The target is a DUF5675 domain-containing protein from Algoriphagus. The site considered here is mostly helical, with neighboring strand and loop residues, and the binder is a 64-residue helical minibinder. All structures and binding effects below were computed, and nothing was measured in the lab.

Target sequence: MRLLLKRRYTPRGTPGRLYLGHRPLCLMREAPKACFGREHSCLEEGVYELSPEYTEESGWMIRVGKQGWIKSLGPDQLPTSGIMAPVTCYRAEGRPLFTRLAFQRLFDELGCCWERGEVVELQVVSLGVPYLRESCRIPSYS

Starting binder: MSKKEKRRLRRRLEKIQSKASKAGFKEYKRRKKKHKGDKDKQREALLDFMRFYIAQRRAIDAAV

In the starting model, the binder's second helix lay across target residues Pro52, Tyr54, Trp60 and Phe107, while its first helix reached the target's Tyr54, Glu56 and Arg100. Each variant carried one binder mutation and was compared with the parent, meaning the best design up to that point.

## Variant 1: E14N

Glu14, on the binder's first helix, formed a salt bridge with target Arg100. Replacing it with asparagine was computed to be neutral, and the parent was kept. The shorter, uncharged side chain had no lasting target contact, while binder Arg51 gained a salt bridge to target Glu115. Either the original bridge contributed little or the new one offset its loss.

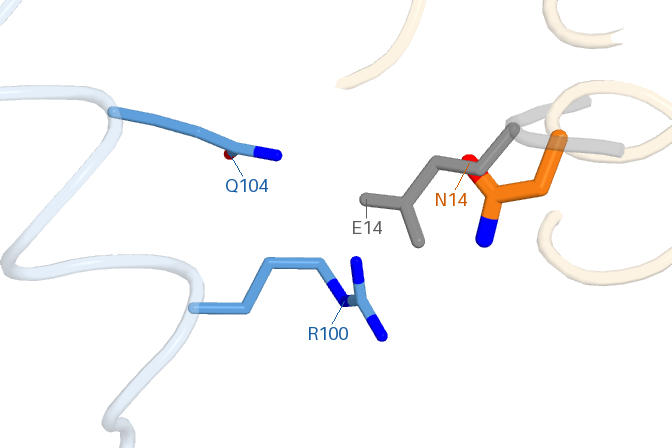
E14N beside target Arg100 and Gln104, with the old side chain in gray, the new one in orange and target residues in blue. Here and below, any dashes link polar atoms that lie close in one sampled model; only those that persist from model to model count as bonds in the text.

## Variant 2: R57P

Proline replaced Arg57, a second-helix residue that lay against target Gln104 and hydrogen bonded to it. The mutation was computed to be strongly unfavorable and was dropped. The binder could no longer be placed reliably on the target. Proline lacks the backbone NH needed for helical hydrogen bonding, so it probably distorted the helix.

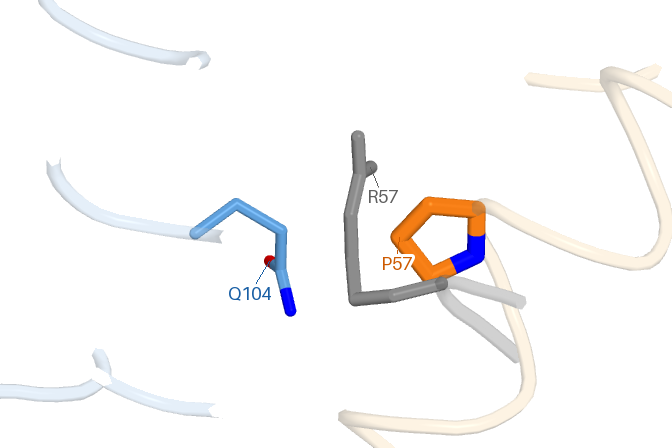
R57P with target Gln104.

## Variant 3: R51K

Arg51, also on the second helix, rested against target Glu115. Lysine made no appreciable difference to predicted binding and was not kept. It leaned on the same glutamate, as might be expected of another long, positive side chain.

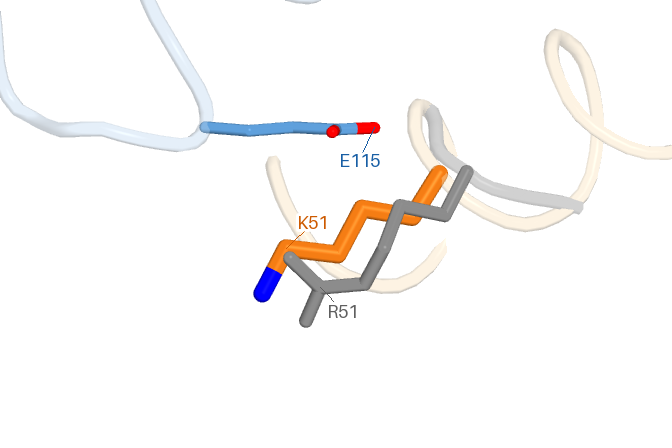
R51K with target Glu115.

## Variant 4: R11Q

On the first helix, Arg11 only grazed target Arg100. The change to glutamine was computed to be neutral, leaving the parent in place. Gln11 made no persistent contact, and there had apparently been little to lose.

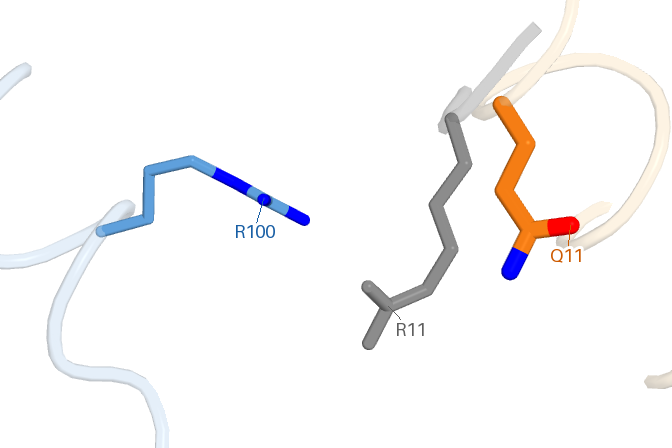
R11Q with target Arg100.

## Variant 5: R58A

This mutation cut binder Arg58, which formed a salt bridge with target Asp108, back to alanine. Predicted binding held level, and the arginine stayed. Ala58 had no stable partner, though binder Met50 picked up contact with target Glu115. The bridge appeared dispensable, perhaps because water competes well for charged groups.

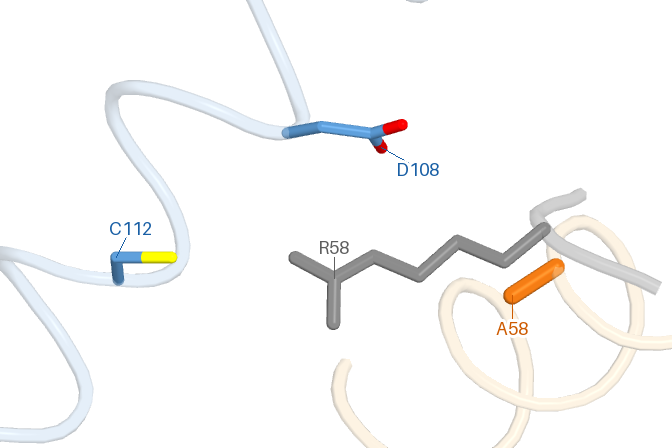
R58A with target Asp108 and Cys112.

## Variant 6: F25Y

Phe25 on the first helix sat against target Tyr54 and Glu56. Tyrosine was computed to be about equivalent and was not adopted. Its ring touched the same residues, suggesting that the added hydroxyl had room but nothing useful to do.

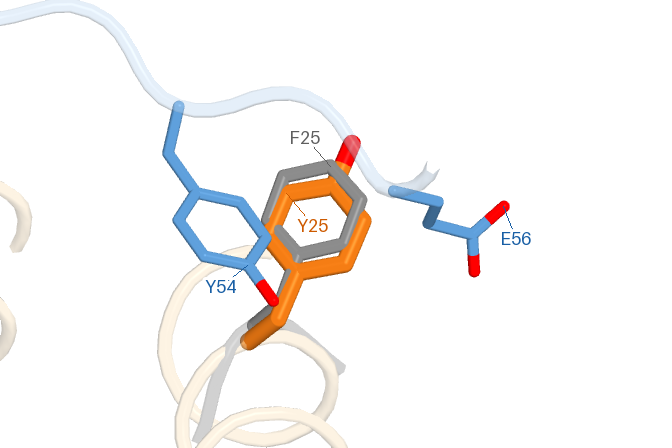
F25Y with target Tyr54 and Glu56.

## Variant 7: R11D

Aspartate reversed the charge of binder Arg11, at the fringe of target Arg100. The computed effect was negligible, so the parent stood. Asp11 formed no stable contact, although binder Arg51 again bridged to target Glu115. The short acid was probably too distant to pair with Arg100.

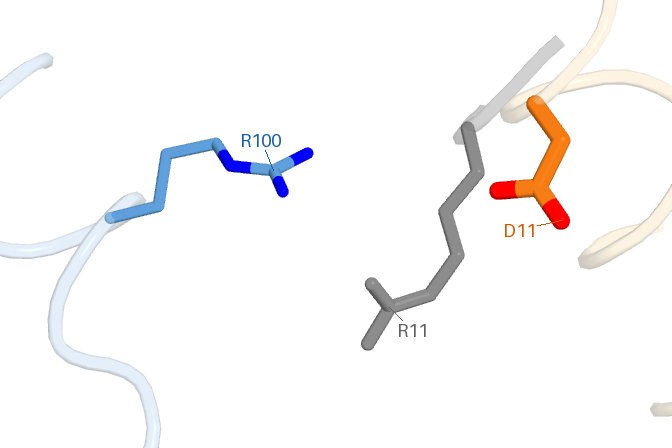
R11D with target Arg100.

## Variant 8: M50I

Met50 on the second helix nestled among target Pro52, Trp60, Phe107, Gly111 and Trp114. Isoleucine here was computed to be unfavorable and was discarded. It reached only Pro52 and Trp60, and the salt bridge to target Asp108 passed from binder Arg58 to Arg57. Although also hydrophobic, isoleucine is shorter and branches near the backbone, so it likely could not span the pocket.

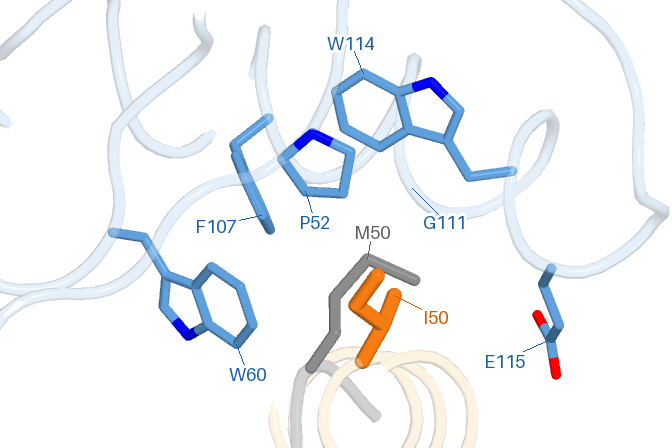
M50I with target Pro52, Trp60, Phe107, Gly111, Trp114 and Glu115.

## Variant 9: L47Q

Binder Leu47, which just brushed target Trp114, became glutamine. The computed effect was unfavorable, and leucine was retained. Gln47 brushed the same tryptophan, so the contacts did not explain the result. One possibility is that a polar amide was poorly suited to the border of a hydrophobic patch.

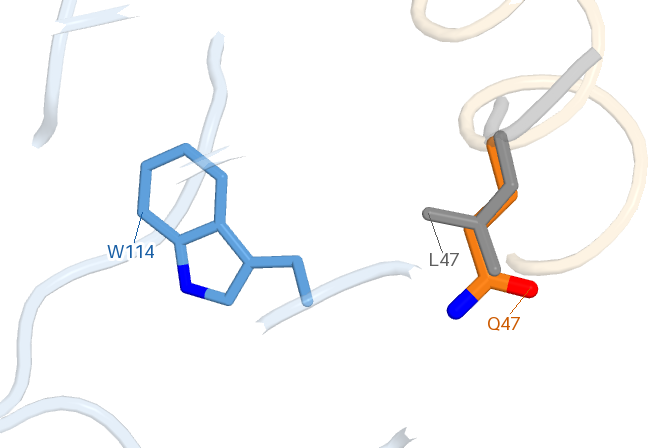
L47Q with target Trp114.

## Variant 10: G37K

Gly37 sat in a binder loop, clear of the target. Lysine there was computed to be neutral and was not carried forward. It made no contact either, consistent with a position remote from the interface.

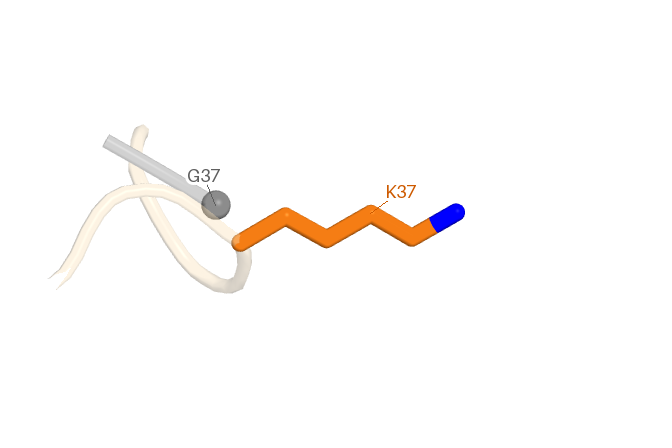
G37K, with no target residue near enough to show.

## Variant 11: E14F

An aromatic ring replaced binder Glu14, the salt-bridge partner of target Arg100. Predicted binding was about the same, and so the parent remained. Phe14 found no lasting partner. Binder Arg51 gained a bridge to target Glu115, and binder Arg57 traded its hydrogen bond to target Gln104 for a bridge to Asp108. As with asparagine, the charge at position 14 seemed optional.

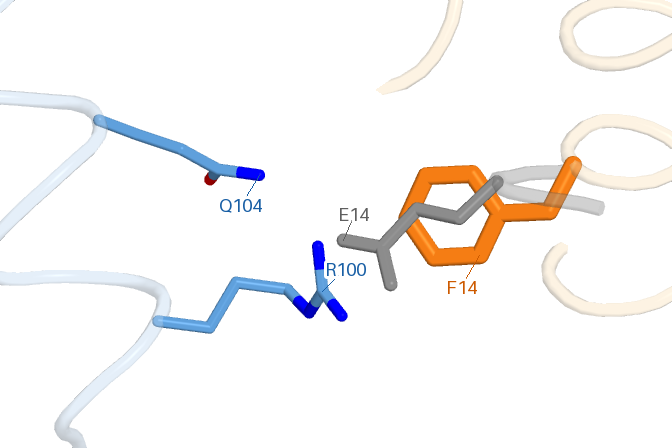
E14F with target Arg100 and Gln104.

## Variant 12: M50F

Phenylalanine took the place of binder Met50 in the target pocket formed by Pro52, Trp60, Phe107, Gly111 and Trp114. This was computed to be highly unfavorable, and methionine stayed. No trustworthy bound arrangement emerged from which to read contacts. Together with the isoleucine result, this suggested a pocket that suited a slender, flexible chain better than a branch or a rigid ring.

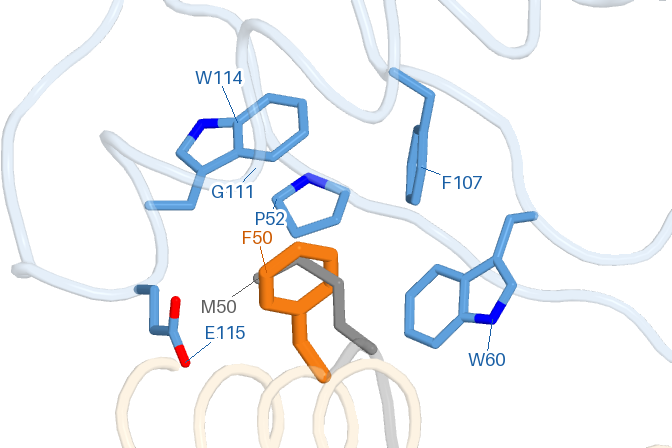
M50F with target Pro52, Trp60, Phe107, Gly111, Trp114 and Glu115.

## Variant 13: R51T

Binder Arg51, lying against target Glu115, was shortened to threonine. The variant was computed to be on a par with the parent and did not replace it. Thr51 touched Glu115 and hydrogen bonded to it, while binder Arg58 lost its bridge to target Asp108. These changes may have canceled, or each may have mattered little.

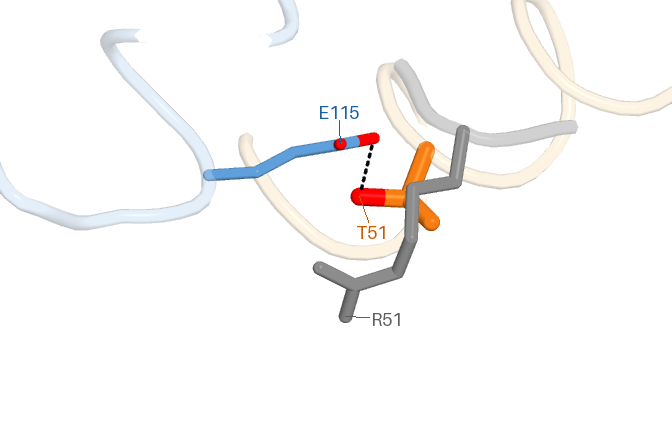
R51T with target Glu115.

## Variant 14: R10H

Arg10 on the first helix had no regular contact with the target. Histidine left predicted binding essentially unchanged and was set aside. It did not engage the target either. The bridge from binder Arg51 to target Glu115 reappeared, once more without evident benefit.

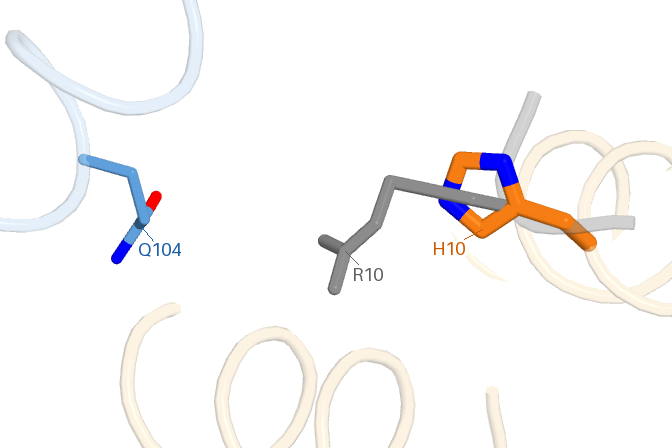
R10H with target Gln104.

## Variant 15: R57T

Threonine replaced binder Arg57, which had both touched and hydrogen bonded to target Gln104. The mutation was computed to be strongly favorable, and this variant became the parent.

Thr57 still lay against Gln104, without the hydrogen bond. Elsewhere, binder Glu14 settled against target Arg100 and binder Arg51 bridged to target Glu115. That bridge had also appeared in neutral variants, so it was unlikely to explain the gain alone. A compact side chain may have let the helices seat better on the target, and threonine, unlike proline, keeps the backbone NH that a helix needs.

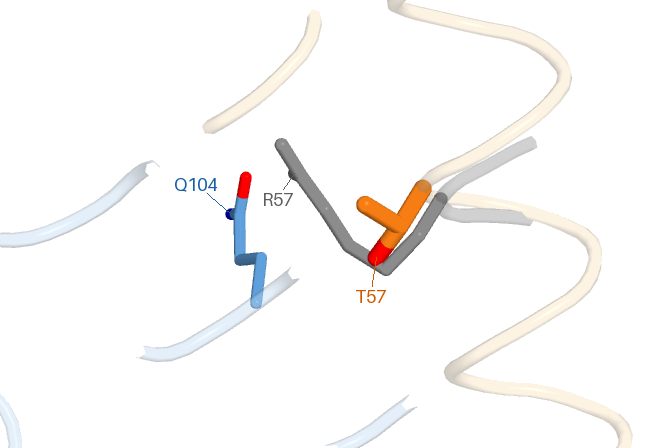
R57T with target Gln104.

## Variant 16: S18D

In the parent carrying R57T, Ser18 on the first helix had no stable target contact. Aspartate was computed to be favorable and was carried forward alongside R57T.

Asp18 formed a salt bridge with target Arg100, and neighboring binder Gln17 gained a hydrogen bond to the same residue. Arginine's guanidinium group can donate hydrogen bonds in several directions, so the surrounding acceptors probably held it more securely. Placement seemed important, since aspartate at binder position 11 had formed no such pair.

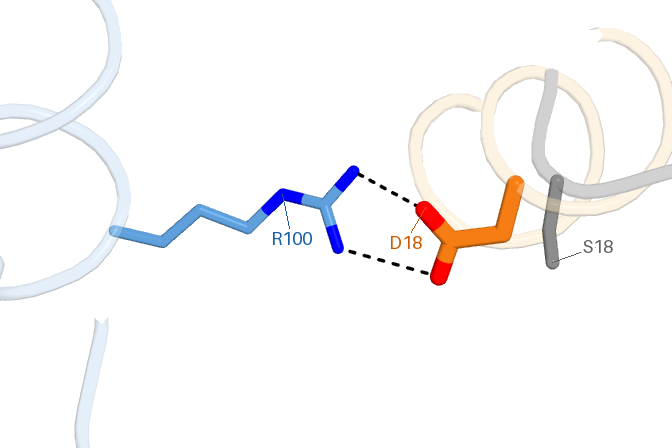
S18D with target Arg100.

## Variant 17: E14N

E14N was now made on the parent with R57T and S18D, where binder Glu14 lay against target Arg100 and formed a salt bridge with it. The change was computed to be neutral, and glutamate was kept. Asn14 stayed against Arg100 and made a backbone hydrogen bond with it, while binder Tyr53 gained a hydrogen bond to target Gln104. As in the starting design, an acid here appeared unnecessary.

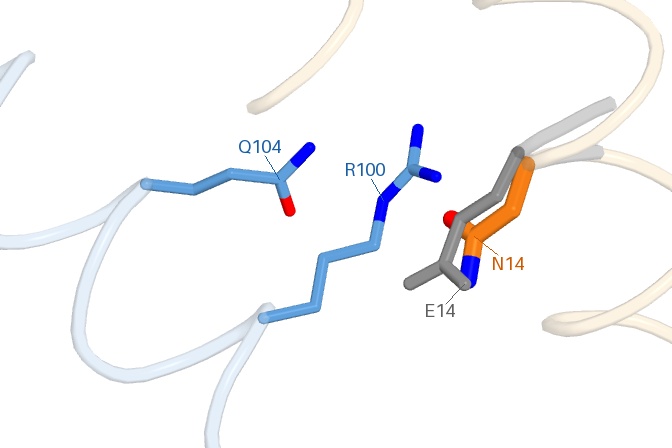
E14N with target Arg100 and Gln104.

## The best design and what the target favors

The best design carried S18D and R57T, a combination computed to be far more favorable than the start, and its interface was modeled with confidence.

Final binder: MSKKEKRRLRRRLEKIQDKASKAGFKEYKRRKKKHKGDKDKQREALLDFMRFYIAQTRAIDAAV

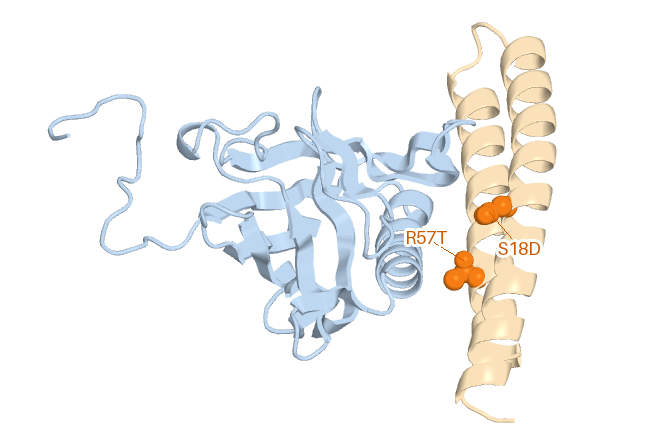
The final complex, with the target in pale blue, the binder in pale orange and the side chains that differ from the start as orange spheres.

The predictions favor a hydrophobic second-helix face over the target's Trp60 and Phe107. Binder Met50 sat at its center, accompanied by Leu46, Phe49, Tyr53 and Ile54, which were never varied. Methionine was preferred to isoleucine or phenylalanine at position 50, and leucine to glutamine at nearby position 47. At binder position 25, either phenylalanine or tyrosine served against target Tyr54 and Glu56.

Around that core, the predictions favor a compact threonine at binder position 57, facing target Gln104, and an aspartate at position 18, paired with target Arg100. Binder positions 10, 11, 14, 37, 51 and 58 tolerated the mutations tried, even when a salt bridge was lost. The changes to avoid, by these predictions, are a branched or aromatic residue at 50, a polar amide at 47 and proline within the contacting helix.